The target was a DNA-binding ferritin-like protein of the Dps family, from Nocardioidaceae. Its binding site was mostly helical, with aliphatic side chains and tryptophans lying among lysines and arginines.

Target sequence: MNNILTRLIGDKKDWKRMEARANELPADYRTVYAEMKSYMWRFTTSDGMDIVDILRDILDLFETEAAAGRNVVEVTGPDLAAFCDARLPEQHDVYRDKLRATLNKVADKLA

The starting design was a helical minibinder of 81 residues: MTLEEKGEKLLEKLKEHPEILRVMGVEDLLIFMYLVDGFGADEVKEMLKEKYSDEVFNAMLDVYYSLNQYIEEVEEEEANN

Structure prediction before any mutation:
């Protein structure tokens, strides 16, 4: 029981730190990060901890590229769903295809 | 109430819902908490309604709010030291 509570507190604090890092990004990076997070979490079937690791990697990249002054769409490319899909475990279903179109419209609006 | 007493109270809350720990692992509870942080309780309820009963979901929410409050108090104590 104490090991469970220690794990919960530590991992929750790590998540809070990730969210704080994301909130410090420039506005266009914040928009893209938030929409990709929503896209990826809706597709998780069983192992959401992989999503946390993927988001951490994306956040590292976004911090570096934002500091270099690059446009967020230049970093991700115009197909945000493809950017996310390359990092997600492989899955094929019709629901995923519908959400990819919605996510990619975000890039069109920011371009 | 001391910080230790508040931590013990949180552990008692988890023990009051043994079905949470039998039905889901620590990682499932963490994922639940991350989802509520990102989408809010109403949307997460809809996302997970086929996976968890309303009773389990509300218990998980109760743990979520208690854990957040406890972590804030721990961080306040660390900042004062």
């Amino acid at each position: 029981m104490n090991n469970i509570l220690t794990r919960l507190i530590g991992d929750k604090k790590d998540w809070k730190r990730m969210e704080a890092r994301a909130n410090e990004l420039p506005a266009d990076y914040r928009t893209v990060y938030a929409e990709m997070k929503s896209y990826m979490w809706r597709f998780t079937t069983s192992d959401g901890m992989d999503i946390v690791d993927i988001l951490r990697d994306i956040l590292d990249l976004f911090e570096t590229e934002a500091a270099a002054g690059r446009n967020v769409v230049e970093v991700t490319g115009p197909d945000l769903a493809a950017f996310c899909d390359a990092r997600l475990p492989e899955q094929h279903d019709v629901y995923r295809d519908k959400l990819r179109a919605t996510l990619n419209k975000v890039a069109d609006k920011l371009a | 109430m001391t910080l230790e007493e508040k931590g013990e109270k949180l552990l008692e809350k988890l023990k009051e819902h043994p079905e949470i720990l039998r039905v889901m692992g620590v990682e499932d509870l963490l994922i639940f908490m991350y989802l509520v942080d990102g989408f809010g309780a109403d949307e997460v309820k809809e996302m997970l309604k086929e996976k968890y009963s309303d009773e389990v979901f509300n218990a998980m929410l109760d743990v979520y709010y208690s854990l957040n409050q406890y972590i804030e108090e721990v961080e306040e104590e660390e900042a004062n030291n």

All structures and changes in binding described here were predicted by computation, and none was observed in an experiment.

At the start, the binder's first helix lay against the target's N-terminal end. Its second helix ran across target Leu8, Trp15, Trp41 and Met49, while its third and fourth offered glutamates to target Arg42, Lys13 and Lys16. Each round mutated the running best, initially this design, and was judged against it.

Round 1 made Asn68→Asp in the binder's fourth helix, and predicted binding was about the same. The asparagine had only grazed target Lys12, whereas the aspartate formed a salt bridge with it. That lysine already paired with binder Asp37, so a second partner may have added little. The mutation was not kept.

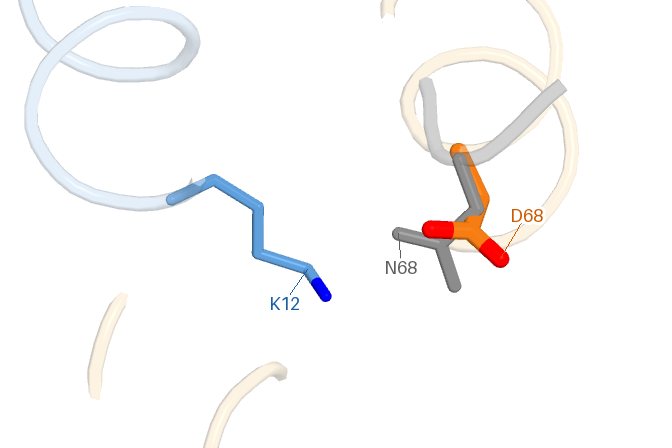
Asn68→Asp beside target Lys12, with the old side chain in gray, the new one in orange and the target in blue. These views use one predicted model apiece and draw its polar contacts as dashes; the text counts only contacts that most of the models share.

Round 2 combined Ile31→Arg + Tyr34→Asp in the second helix, and the variant was expected to be a far weaker binder. Ile31 had rested on target Gly48 and Met49. Tyr34 had contacted target Trp15, Trp41 and Val52 and hydrogen-bonded to the backbone of Asp11. The variant could not be placed reliably on the target. Charges probably suited this largely nonpolar patch poorly, though neither mutation could be blamed alone.

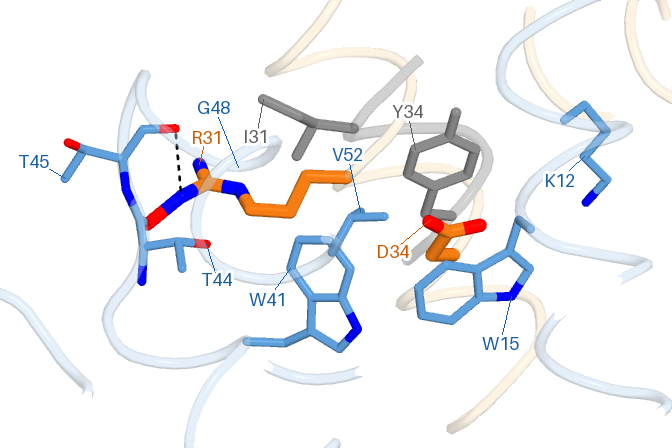
Ile31→Arg + Tyr34→Asp among target residues including Trp15, Trp41, Gly48 and Val52.

In round 3, Phe39→Tyr left expected binding essentially unchanged. At the end of the second helix, the phenylalanine had leaned on target Ser38, Trp41 and Arg42, while the more polar tyrosine merely brushed Lys37, Ser38 and Trp41. Binder Glu43 lost its salt bridge to target Arg42, and binder Ile31 replaced Tyr34 against target Trp41. The starting design remained the running best.

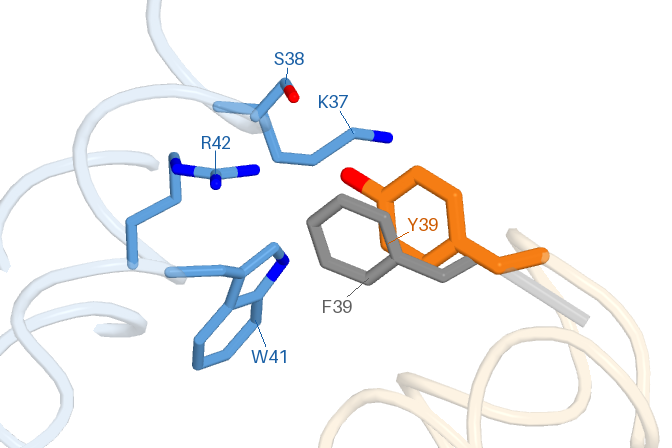
Phe39→Tyr with target Lys37, Ser38, Trp41 and Arg42.

Round 4 reversed a charge on the second helix with Glu27→Arg, and a weaker binder was expected. The glutamate had formed a salt bridge with target Arg7 and touched Met49. No dependable bound structure emerged for the variant, so repulsion between the arginines was only a plausible explanation.

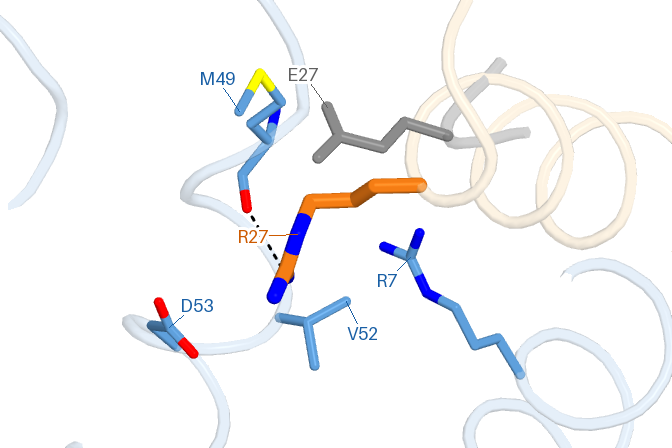
Glu27→Arg with target Arg7, Met49, Val52 and Asp53.

Round 5 tried Glu27→Gln, which was also expected to bind more weakly. Glutamine retained the shape of glutamate without the charge needed for a salt bridge to target Arg7. The binder's placement was again uncertain, but the result suggested that removing the charge was enough to do harm.

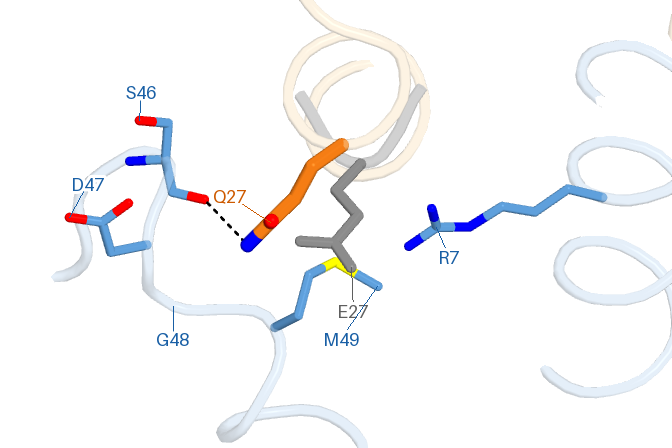
Glu27→Gln near target Arg7, Asp47 and Met49.

With Glu27→Ile in round 6, the expectation was once more a weaker binder, with no trustworthy complex to inspect. A nonpolar side chain might have suited target Met49, yet it apparently could not replace the pairing with Arg7. The binder kept Glu27.

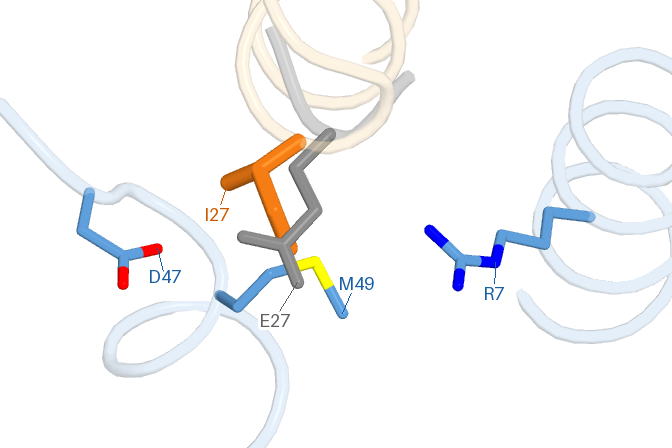
Glu27→Ile with target Arg7, Asp47 and Met49.

Round 7 shortened a fourth-helix side chain with Leu67→Val, giving what was expected to be a stronger binder. Leucine had touched target Leu8, whereas valine lay against Lys12. Elsewhere, binder Ile31, Tyr34 and Glu75 gained packing against target Trp41, Lys12 and Lys16, respectively. The smaller residue may have let both helices settle more closely. This variant became the running best.

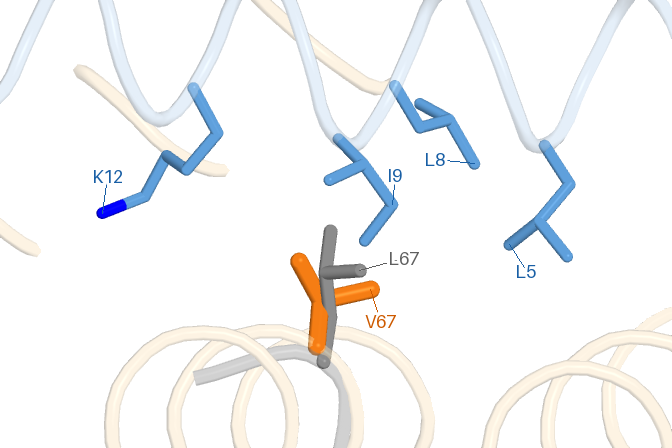
Leu67→Val among target Leu5, Leu8, Ile9 and Lys12.

Round 8 introduced Phe39→Met, with little effect on predicted binding. The ring had contacted target Ser38 and Trp41, while the flexible methionine found no lasting partner. The ring's contacts therefore seemed to be worth little, and the running best stayed as it was.

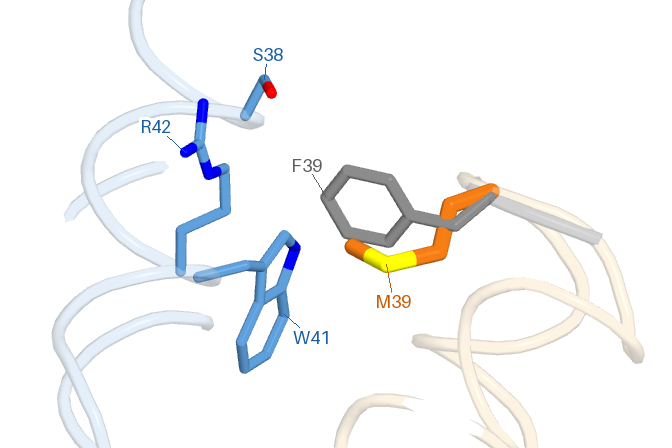
Phe39→Met with target Ser38, Trp41 and Arg42.

Round 9 repeated Glu27→Gln, now alongside binder Val67, and the result was expected to be a weaker binder. Glutamine kept the contact with target Met49 but lost the salt bridge to Arg7. This supported the inference that the charge mattered in this design, and the mutation was dropped.

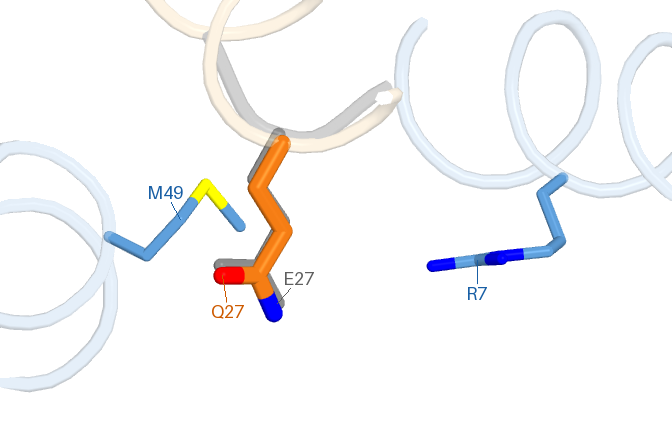
Glu27→Gln with target Arg7 and Met49.

Round 10 paired Lys6→Ala + Gly38→Ser, and a far stronger binder was expected. Neither original residue had made steady contact. In the first helix, Ala6 now met target Ile9, and in the second, Ser38 hydrogen-bonded to target Trp41. Binder Leu3 also came against target Thr6, Ile9 and Gly10, while binder Lys15 and Leu21 left target Met1.

Removing a long, charged side chain may have let the first helix approach, and the serine supplied a hydroxyl where glycine had no side chain. Their contributions could not be separated, and both entered the running best.

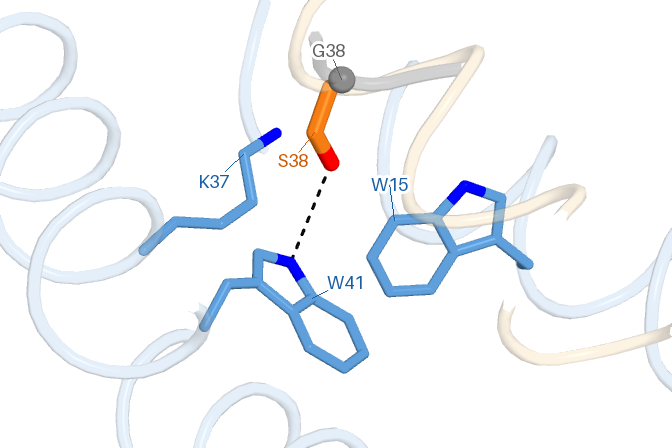
Gly38→Ser with target Trp15, Lys37 and Trp41.

Round 11 enlarged a ring with Tyr34→Trp, which was expected to make a weaker binder. Tryptophan still reached target Trp15, Trp41, Met49 and Val52, but gave up Lys12 and the backbone hydrogen bond to Asp11. Neighboring binder Ile31 lost target Trp41 and Met49, suggesting that the extra bulk disturbed the surrounding packing. Tyrosine was retained.

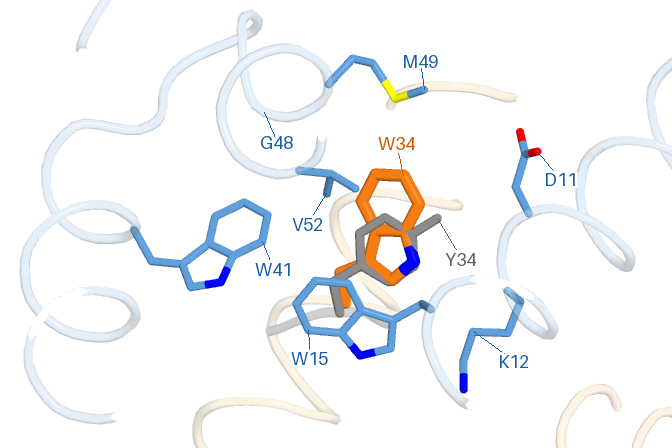
Tyr34→Trp among target residues including Asp11, Lys12, Trp15, Trp41 and Met49.

In round 12, Leu30→Tyr + Asp37→Gln on the second helix produced what was expected to be a much weaker binder. Leucine had fitted among target Leu8, Asp11, Lys12 and Met49, and tyrosine exchanged Lys12 for Trp15. Aspartate had made a salt bridge to target Lys12 and a hydrogen bond to Trp15, whereas glutamine hydrogen-bonded to the lysine and simply rested on the tryptophan. Crowding, the missing charge or both could have been responsible, and neither mutation was kept.

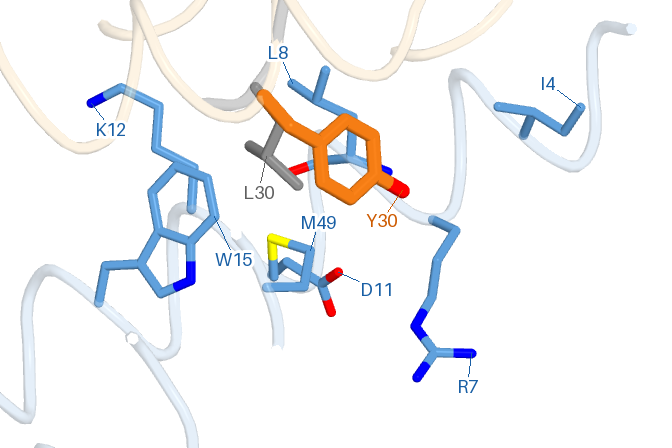
Leu30→Tyr near target Leu8, Asp11, Lys12, Trp15 and Met49.

Round 13 tested Leu35→Phe, and the variant was expected to bind about as well as the running best. Both side chains lay against target Trp41, so this second-helix position seemed to accept either nonpolar shape. Binder Tyr34 lost its hydrogen bond to the target backbone without evident cost. Leucine stayed.

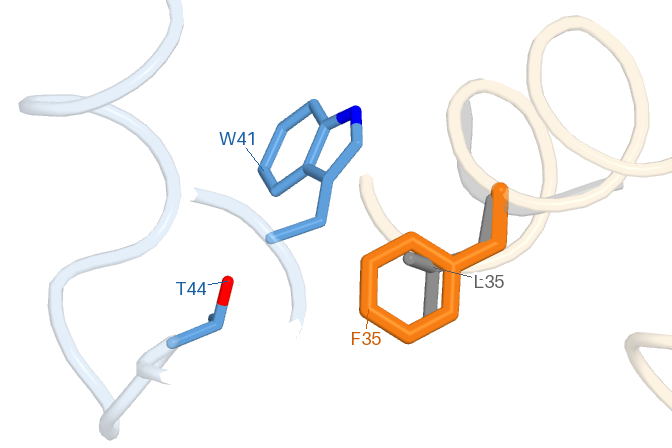
Leu35→Phe beside target Trp41 and Thr44.

Round 14 joined Glu27→Phe + Ile31→Leu, with no clear change in expected binding. By now Glu27 no longer paired with target Arg7 and scarcely reached Met49, which may explain why its replacement was tolerated here. Phenylalanine contacted target Asp47 and Met49, while leucine kept Trp41 but lost isoleucine's contacts with Gly48 and Met49. A gain might also have masked a loss. The pair was not carried forward.

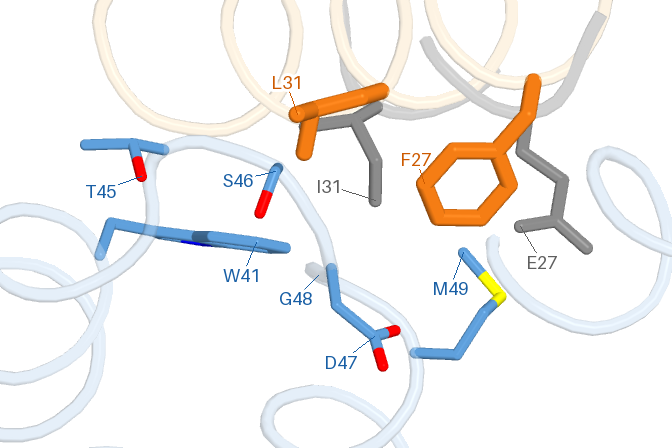
Glu27→Phe + Ile31→Leu near target Trp41, Asp47, Gly48 and Met49.

Round 15 enlarged two side chains with Ala6→Leu + Val26→Ile, and the design was expected to be a far weaker binder. Leucine still met target Ile9, and isoleucine, on the second helix, added target Leu5 to valine's contacts with Ile4 and Leu8. However, binder Leu3, Tyr34 and Val67 lost target Ile9, Met49 and Lys12, respectively. Bulk at either position may have shifted the helices, although these changes did not fully explain so large a drop.

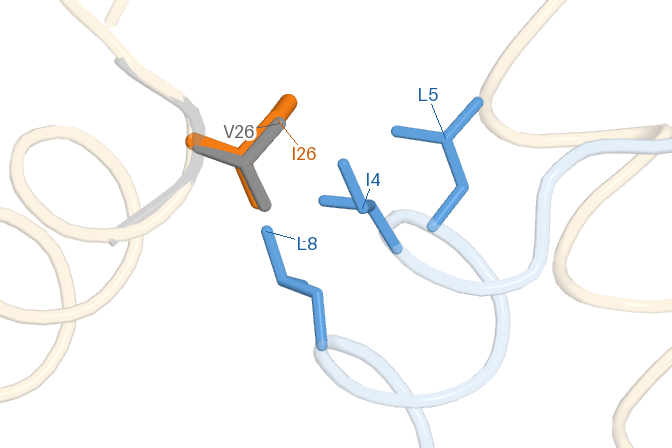
Val26→Ile with target Ile4, Leu5 and Leu8.

Round 16 made Leu30→His alone, and a much weaker binder was expected. The leucine had sat centrally, against target Leu8, Asp11, Lys12 and Met49, and the variant had no well-defined bound arrangement. As with the tyrosine of round 12, a polar ring probably fitted poorly in a space suited to an aliphatic side chain.

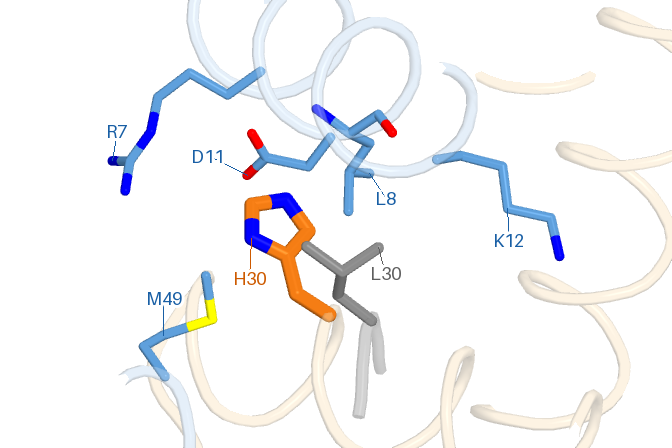
Leu30→His among target Arg7, Leu8, Asp11, Lys12 and Met49.

Round 17 returned to Phe39→Met, which this time was expected to give a stronger binder. Phenylalanine had touched target Ser38 and Trp41, and methionine now held contact with Trp41, as it had not in round 8. The neighboring binder Ser38, acquired in between, may have helped position it. The contacts alone did not explain the gain, particularly as binder Tyr34 lost its hydrogen bond to target Asp11. The variant became the running best.

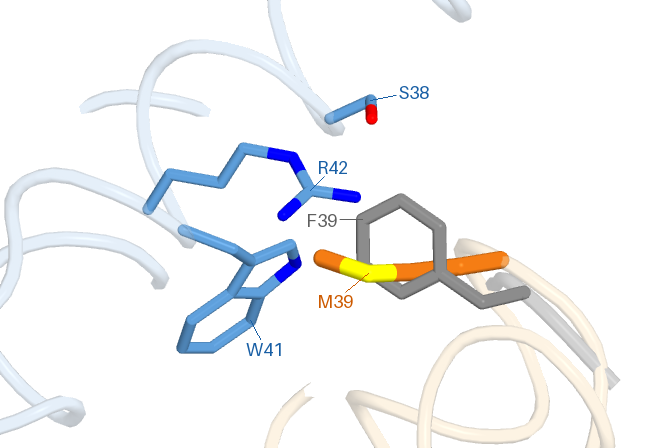
Phe39→Met beside target Ser38, Trp41 and Arg42.

In round 18, Met39→Leu left predicted binding about level. The branched leucine touched target Ser38 in place of methionine's partner Trp41, apparently an even trade. Methionine was retained.

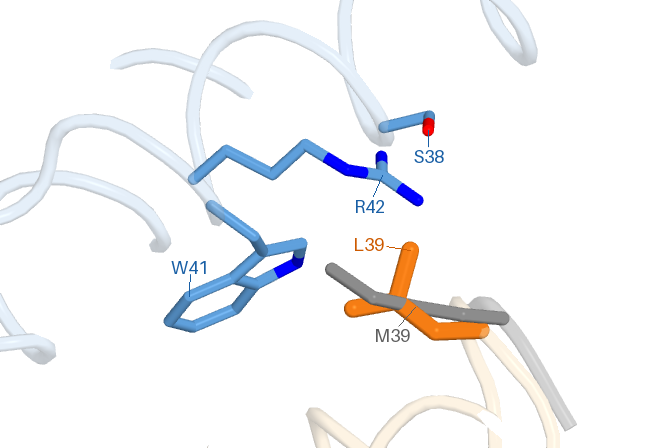
Met39→Leu with target Ser38, Trp41 and Arg42.

The best design overall came from round 17 and carried Lys6→Ala + Gly38→Ser + Phe39→Met + Leu67→Val. It was expected to be a far stronger binder than the start, and its interface was predicted with confidence.

Final sequence: MTLEEAGEKLLEKLKEHPEILRVMGVEDLLIFMYLVDSMGADEVKEMLKEKYSDEVFNAMLDVYYSVNQYIEEVEEEEANN

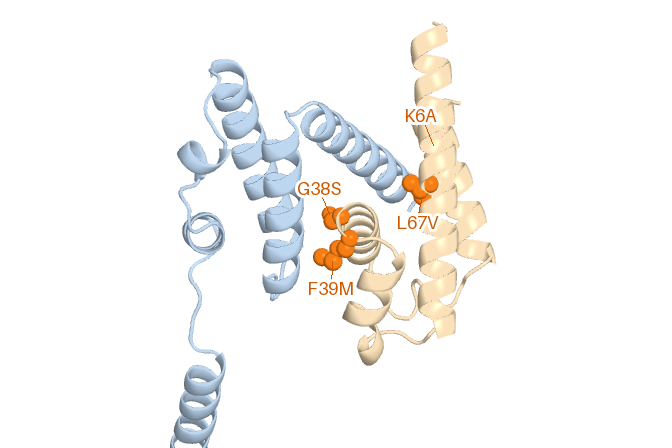
The whole final complex, with the target in pale blue, the binder in pale orange and side chains that differ from the start as orange spheres.

Taken together, the predictions favored a largely nonpolar center on the binder's second helix, with Leu30, Ile31 and Tyr34 covering target Leu8, Trp15, Trp41 and Met49. The tyrosine's fit seemed to matter more than its hydrogen bond. Beside this center, the favored design placed binder Asp37 against target Lys12 and Trp15, and binder Ser38 against target Trp41, although neither was tested alone. Binder position 35 accepted leucine or phenylalanine, and position 39 ultimately favored methionine or leucine.

Around that center, the predictions favored compact binder side chains, namely Val67 and, on evidence from paired mutations, Ala6 and Val26. Binder Glu43, Glu75 and Glu78 complemented target Arg42, Lys16 and Lys13. An acid at binder position 27 was favored while it paired with target Arg7, but in the final design it sat near the like-charged target Asp47. The changes to avoid were those that put charges or polar rings in place of the central residues, or added bulk where the helices already fitted closely.